# A nanobody interface with a DUF3489 domain-containing protein

The starting design is a nanobody (VHH) modelled against a helical stretch and neighbouring loops of a DUF3489 domain-containing protein from Pseudomonadota. All structures and binding outcomes here are computed predictions, and none comes from an experiment.

Target sequence: MPDDKIEIENVNKPGRSERVDRAKYQAMRKALLATLPDEAPGLTVPDAKEALLPLLSDELFPQGATAGWWLKAVQLDLEAKGVIKRAPRKPVHLYRLAAS

Starting design: QVQLVESGGALVQPGGSLRLSCAASGFTSNFRGMRWYRQAPGKEREWVAAILLSNGFATYEDSVKGRFTISRDDARNTVYLQMNSLKPEDTAVYYCAAVELLRRSGSGTGTYYYHWGQGTQVTVSS

In silico complex, binder last:
Amino acid sequence: MPDDKIEIENVNKPGRSERVDRAKYQAMRKALLATLPDEAPGLTVPDAKEALLPLLSDELFPQGATAGWWLKAVQLDLEAKGVIKRAPRKPVHLYRLAAS
Amino acid sequence: QVQLVESGGALVQPGGSLRLSCAASGFTSNFRGMRWYRQAPGKEREWVAAILLSNGFATYEDSVKGRFTISRDDARNTVYLQMNSLKPEDTAVYYCAAVELLRRSGSGTGTYYYHWGQGTQVTVSS
């Protein structure tokens, strides 16, 4: 695999993976995990996006224009890997599972 | 019509404390949070802390975690930054900010507009 790509999963499409830009994925992953509470119910997706935008570099995410797409991609990958979960609420809330 | 007015900046000694205020008006439902940024001489403006308007959830830049606390008084429509254990490297103009989402797409891409206050000077010096 090229060093500039990373494979991601999608919790809604078990057994399938896609290759995406490594730098943008890793930046969004770091921002999302730094932002989400480690207890349910966590944050709604729009609130998580608002809270993480300051953590994103303008070089990778100019004016935050693509942040929504990358948040969704990272969310679905981390859910598939059991790193974050959806709380059973409407609207959807996300929280991270403790690493320990 | 959005207005953000900071206050509380001062000269303090290292190890001291200071509380900044940001009075906000003119917000619509398109705002989800308020933030503090700072800009030291010769440096780019950097994010310091943020708070969600829905539930008061707060986030911090790593260098200020444990020393700074952002909070909100809904009754006064005001956001505060409590700064403890101040260091000379905290010297900066501090800006209150809010981000307005002007357009949404179904894929989550949007156009954002930043609203800034005038800034308040914090100087940490012996």
């Amino acid at each position: 695999m090229p060093d500039d790509k990373i494979e991601i999963e999608n919790v809604n499409k078990p057994g399938r993976s896609e290759r995406v830009d490594r730098a943008k994925y890793q930046a969004m992953r770091k921002a999302l995990l730094a932002t989400l509470p480690d207890e349910a119910p966590g944050l709604t997706v729009p609130d998580a996006k608002e809270a993480l935008l300051p953590l994103l570099s303008d070089e990778l995410f100019p004016q935050g224009a693509t942040a929504g797409w990358w948040l969704k991609a990272v969310q679905l990958d981390l859910e598939a890997k059991g790193v974050i979960k959806r709380a059973p609420r409407k609207p959807v809330h996300l929280y991270r599972l403790a690493a320990s | 019509q959005v207005q953000l007015v900071e206050s509380g900046g001062a000269l303090v000694q290292p190890g001291g404390s200071l509380r900044l205020s940001c009075a906000a008006s003119g917000f619509t439902s398109n705002f989800r949070g308020m933030r503090w940024y700072r800009q030291a001489p010769g440096k780019e403006r950097e994010w310091v802390a943020a708070i969600l308007l829905s539930n008061g959830f707060a986030t911090y830049e790593d260098s200020v975690k444990g020393r700074f606390t952002i909070s909100r008084d809904d009754a006064r429509n005001t956001v505060y930054l409590q700064m403890n254990s101040l260091k000379p490297e905290d010297t900066a103009v501090y800006y209150c900010a809010a981000v307005e989402l002007l357009r949404r797409s179904g894929s989550g891409t949007g156009t954002y507009y930043y609203h800034w206050g005038q800034g308040t000077q914090v100087t940490v010096s012996s």

Residues are numbered sequentially along each chain, not by an antibody scheme. In the binder's CDR1, R32 forms a salt bridge with target D47 and lies against P46 and E50. Binder R35 forms a salt bridge with target E50, hydrogen-bonds to its backbone and touches P54. The framework residue W47 rests on target P54 and L55.

In CDR2, L52 lies against target D47 and E50, S54 hydrogen-bonds to target D47, and F57 covers the target's loop residues P37 and L43. In CDR3, Y112 meets target K49 and L53, with a hydrogen bond to K49. Each design is compared with the parent sequence, meaning the best design up to that point, and every mutation is in the binder.

## CDR2 beside target L43, and CDR3 away from the surface

Predicted affinity with N55M declines sharply from that of the starting design. Binder N55 only grazes target L43, yet the methionine design cannot be placed reliably on the target. A longer, nonpolar side chain may suit this part of CDR2 poorly, although so slight a contact does not account for the size of the loss. N55 stays.

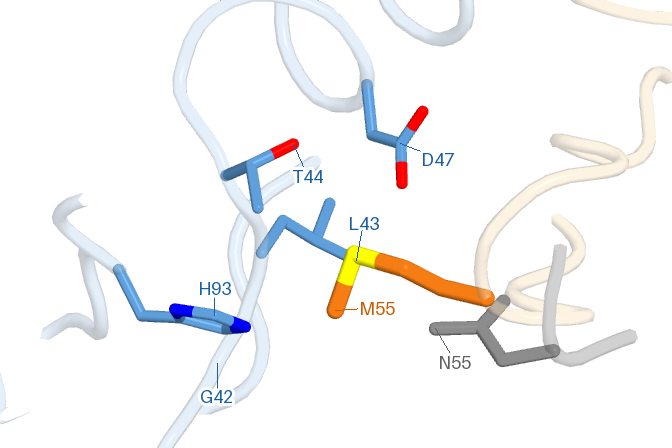
N55M overlaid on the parent pose near target L43, T44 and D47, with the old side chain gray, the new one orange and target residues blue. These views use one predicted model apiece and draw its polar contacts as dashes; the text follows the consensus of the predictions, so the two can differ.

Binding with L102I is predicted to improve. Neither leucine nor isoleucine at this CDR3 position keeps a contact with the target. Elsewhere, binder R35 gains packing against target L53, and binder Y112 gains a backbone-to-backbone hydrogen bond with target Q63. Isoleucine branches closer to the backbone and may act indirectly, by influencing the shape of the loop. L102I enters the parent sequence.

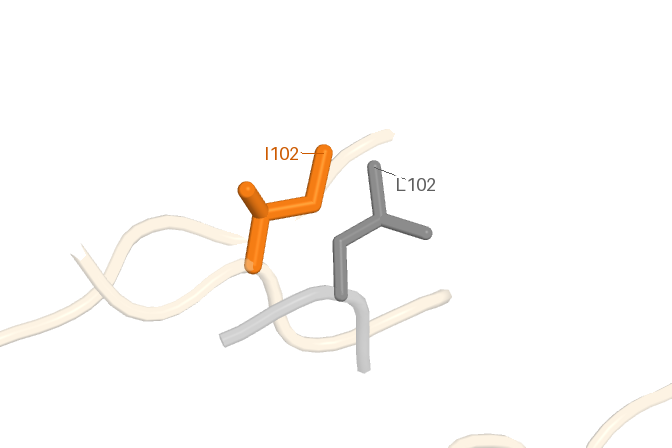
L102I, with no target residue near enough to be drawn.

## CDR1 and CDR2 around the acidic patch

Under F31I, modelled affinity for the target falls steeply. Binder F31 has no persistent target contact, and the isoleucine design has no dependable bound pose. The contacts offer no explanation, but the aromatic ring may support the CDR1 conformation that presents neighbouring R32. F31 is kept.

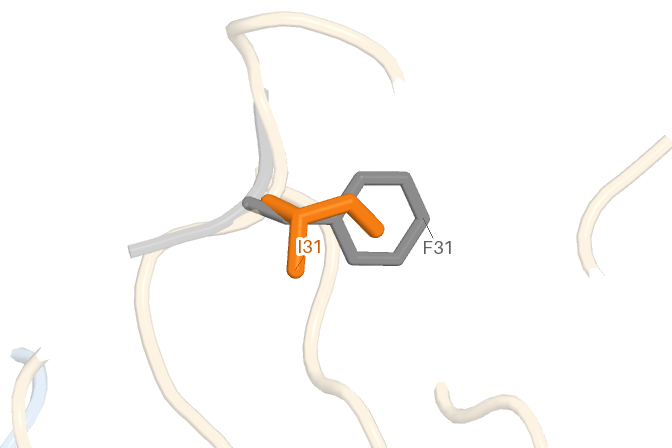
F31I overlaid on the parent pose, with no target residue close enough to show.

F57V produces much weaker predicted binding. In the parent, the phenylalanine ring spans target P37 and L43, whereas with valine the binder's position is uncertain. Valine is also hydrophobic but is probably too short to cover this nonpolar patch. The parent sequence is unchanged.

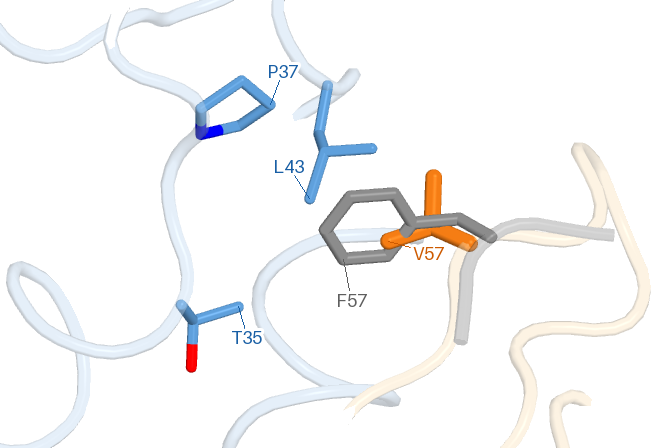
F57V overlaid on the parent pose beside target T35, P37 and L43.

The computed effect of G33K on binding is a large reduction. Binder G33 lightly touches target E50, and no reliable complex emerges with lysine. A positive charge might seem suited to a nearby glutamate, but the site probably lacks room for a long side chain or needs glycine's backbone freedom. G33 stays.

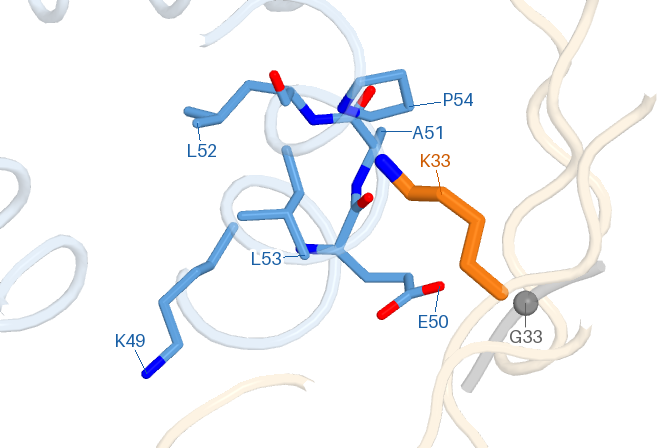
G33K overlaid on the parent pose beside target K49 through P54.

For complex formation, N55Y brings a large predicted loss. Binder N55 now brushes target L43 and D47, and the tyrosine design finds no well-defined placement. Taken with N55M, this suggests that the position prefers a compact polar residue to a larger one, whether flexible or aromatic. The mutation is dropped.

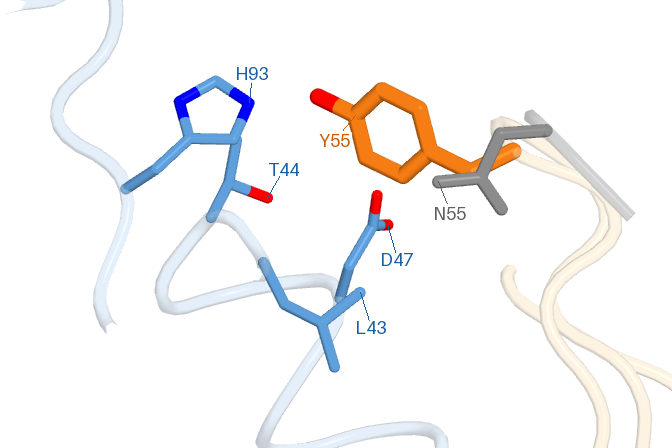
N55Y overlaid on the parent pose near target L43, T44, D47 and H93.

Expected affinity with R35Q declines from that of the parent sequence. Binder R35 pairs with the charge of target E50, hydrogen-bonds to its backbone and lies along L53 and P54. With glutamine, the bound arrangement is uncertain. This shorter, neutral residue cannot form the salt bridge, which plausibly contributes to the loss. R35 is retained.

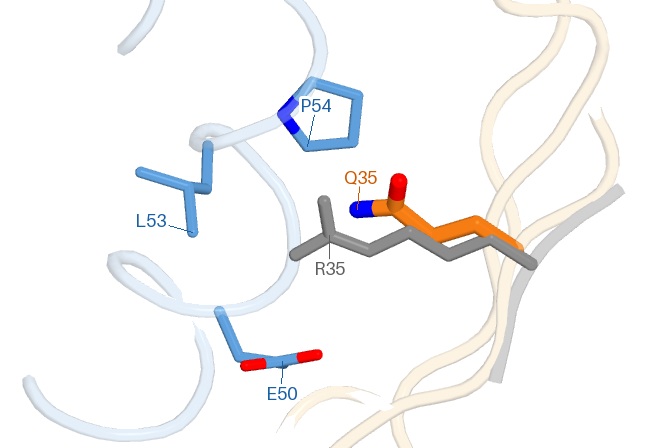
R35Q overlaid on the parent pose beside target E50, L53 and P54.

## Positions facing target E50 and L53

Predicted binding with V99A improves greatly. Valine and alanine at this CDR3 position both make only marginal contact with target E50 and L53, so the differences lie elsewhere. Binder T111 now rests on target A65 and binder Y114 on target L53, while binder Y112 loses its hydrogen bond to target K49. The smaller side chain may let CDR3 settle more favorably against the surface. V99A is carried forward with L102I.

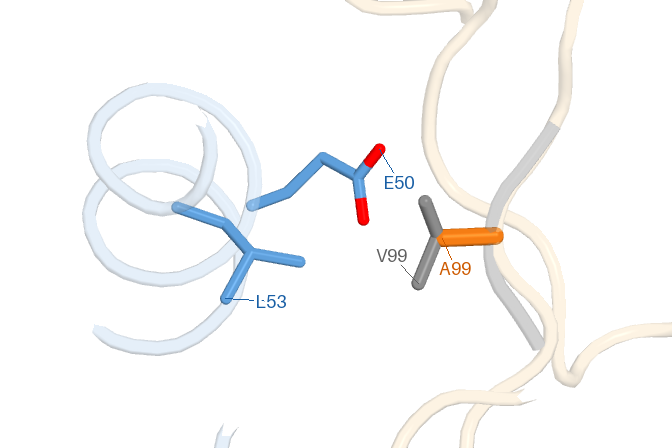
V99A beside target E50 and L53.

Under A99Y, computed affinity drops sharply. Alanine just reaches target E50 and L53, and tyrosine leaves the binder without a credible pose. Alanine thus outperforms both larger residues examined here, which is consistent with limited space at position 99. A99 stays.

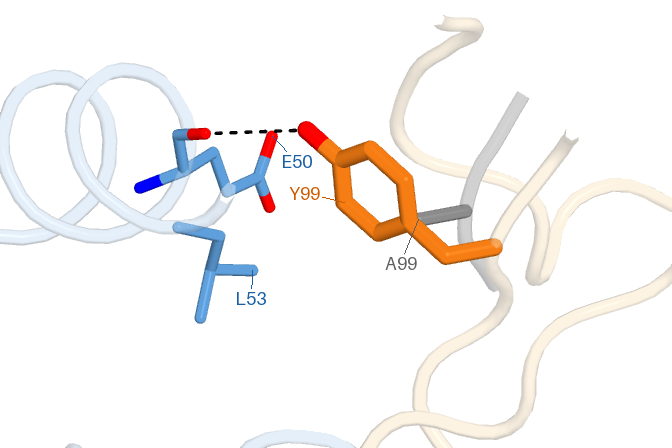
A99Y beside target E50 and L53.

G33H yields far weaker modelled binding. In the current parent, the backbone of binder G33 hydrogen-bonds to target E50, but the histidine design cannot be positioned with confidence. Histidine and lysine differ in shape and usual charge, so their shared outcome points to a need for glycine's small size or flexibility. G33 is again kept.

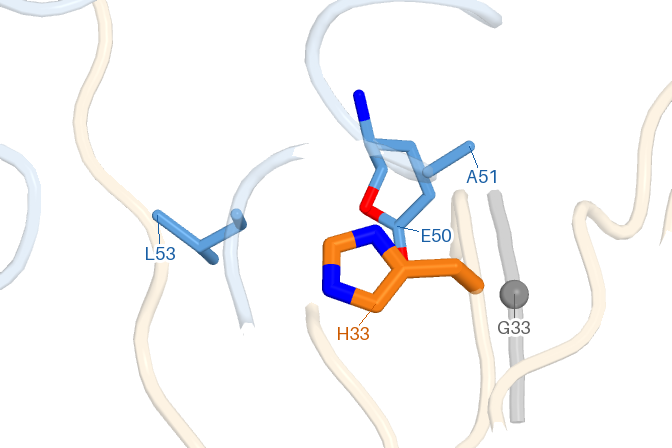
G33H overlaid on the parent pose beside target E50, A51 and L53.

## The middle of CDR3 and the nonpolar residues of CDR2

The predicted effect of S107F on binding is roughly neutral. Neither serine nor phenylalanine at this CDR3 position engages the target consistently, so the added ring apparently has little to work against. The parent sequence keeps S107.

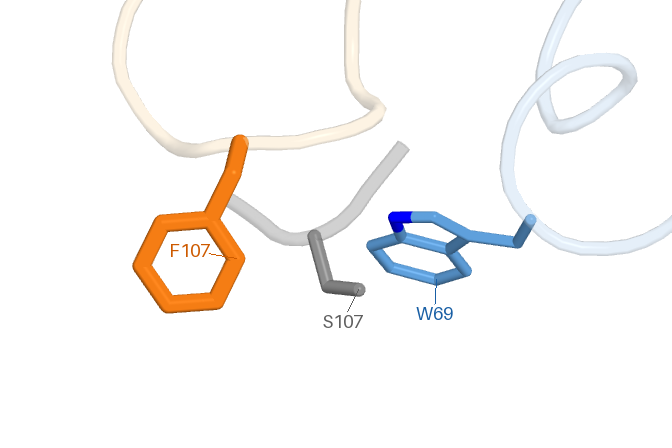
S107F with target W69.

L52N carries a large computed penalty for complex formation. Binder L52 lies against target D47 and E50, and the asparagine design has no trustworthy placement. Although these target residues are acidic, their side chains also contain methylene groups. Leucine probably packs on that carbon surface better than a polar amide can. L52 stays.

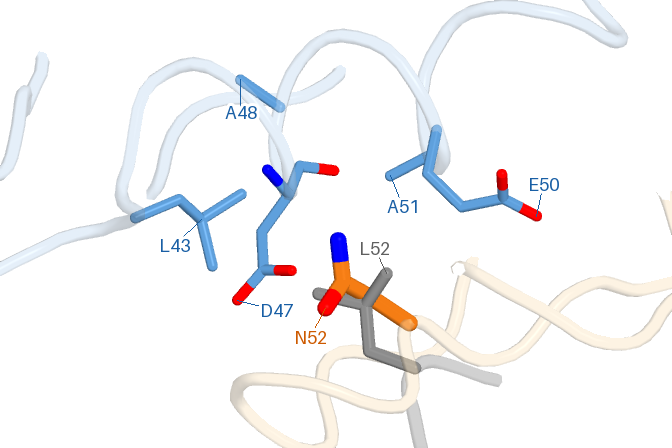
L52N overlaid on the parent pose near target L43, D47, E50 and A51.

Predicted affinity with F57V, now made in the parent carrying V99A, again declines steeply. This time the binder adopts a different pose, in which V57 touches target A34 in place of the contacts F57 makes with P37 and L43. The shift suggests that the ring helps fix the binder's orientation. F57 is retained.

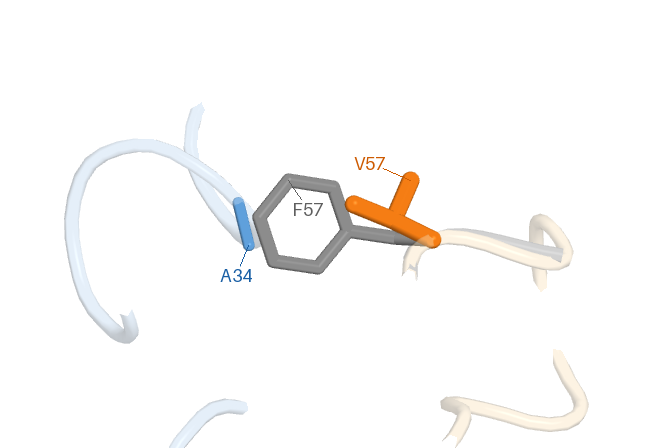
F57V near target A34, with the parent binder overlaid on the new pose.

## CDR3 near target L53 and Q63, and CDR2 over target D47

Binding with Y114M is expected to improve. Binder Y114 rests on target L53, whereas methionine makes no lasting target contact. The hydrogen bonds from the binder's G33 backbone to target E50, and from binder R35 to the E50 backbone, also disappear. These changes are all losses and do not explain the improvement. Y114M joins the parent sequence.

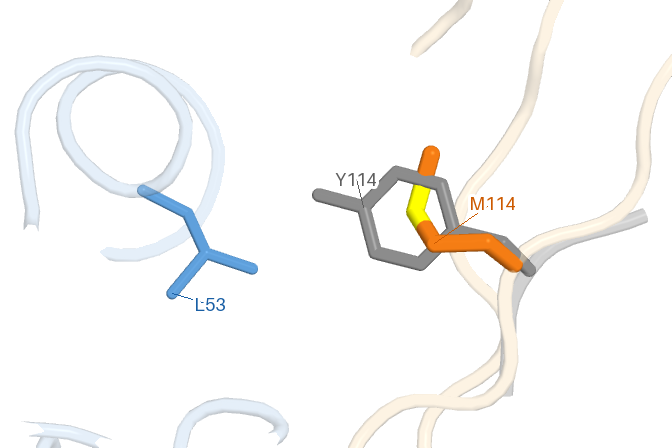
Y114M beside target L53.

Under T111E, modelled affinity holds about steady. Binder T111 sits against the target's loop residues Q63 and A65, while glutamate only skims them. Close packing by this side chain therefore seems dispensable. The parent sequence keeps T111.

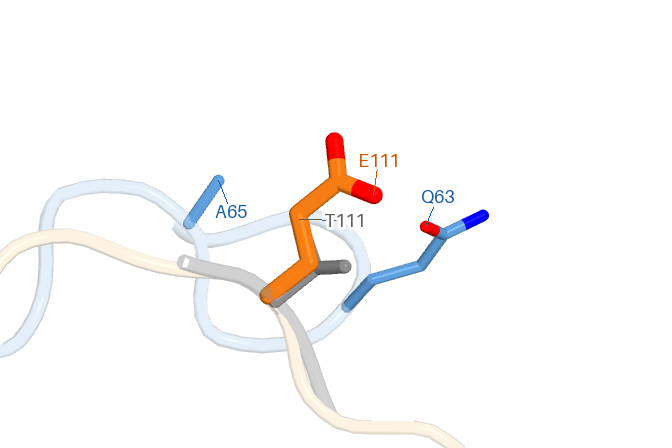
T111E beside target Q63 and A65.

L52D gives much weaker predicted binding. Leucine's packing on target D47 and E50 gives way to an unresolved binding mode. Aspartate would put a negative charge beside these acidic residues, but neutral asparagine also fares badly, so the loss of nonpolar packing is the likelier common cause. The mutation is not carried forward.

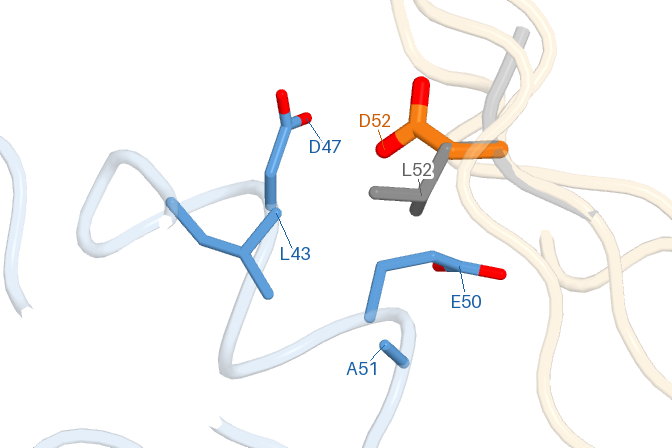
L52D overlaid on the parent pose near target L43, D47, E50 and A51.

## The interface as a whole

The best design combines V99A, L102I and Y114M. It is predicted to bind far better than the starting design, and its interface is modelled with confidence. All three mutations lie in CDR3 and have little or no direct contact with the target, which suggests that they act through the conformation of the loop.

Final design: QVQLVESGGALVQPGGSLRLSCAASGFTSNFRGMRWYRQAPGKEREWVAAILLSNGFATYEDSVKGRFTISRDDARNTVYLQMNSLKPEDTAVYYCAAAELIRRSGSGTGTYYMHWGQGTQVTVSS

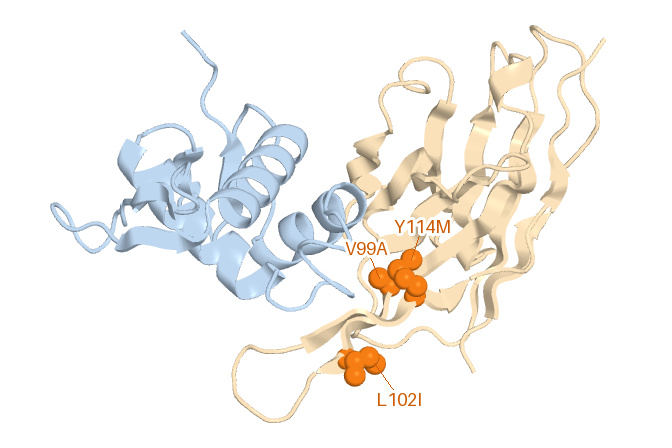
The final complex, with the target pale blue, the binder pale orange and the side chains changed by V99A, L102I and Y114M shown as orange spheres.

The predictions favor a binder that meets the target's acidic D47 and E50 with both positive charge and nonpolar packing. Binder R32 and R35 supply the salt bridges, with arginine preferred to glutamine at 35, and L52 supplies the packing. A large hydrophobic ring at binder position 57 is favored over target P37 and L43. The modelled interface also includes binder W47 on target P54 and L55, and binder S54 hydrogen-bonded to target D47. Binder Y112 lies against target K49, L53 and G64 and makes a backbone hydrogen bond to Q63. No design varies R32, W47, S54 or Y112, so their roles rest on the modelled contacts alone.

Around these contacts, the predictions favor glycine at binder position 33, alanine at 99, asparagine at 55 and phenylalanine at 31, together with isoleucine at 102 and methionine at 114. Positions 107 and 111 tolerate the substitutions examined. The predictions disfavor bulky side chains at 33, 55 or 99, polar or acidic ones at 52, and smaller aliphatic replacements for the rings at 31 and 57.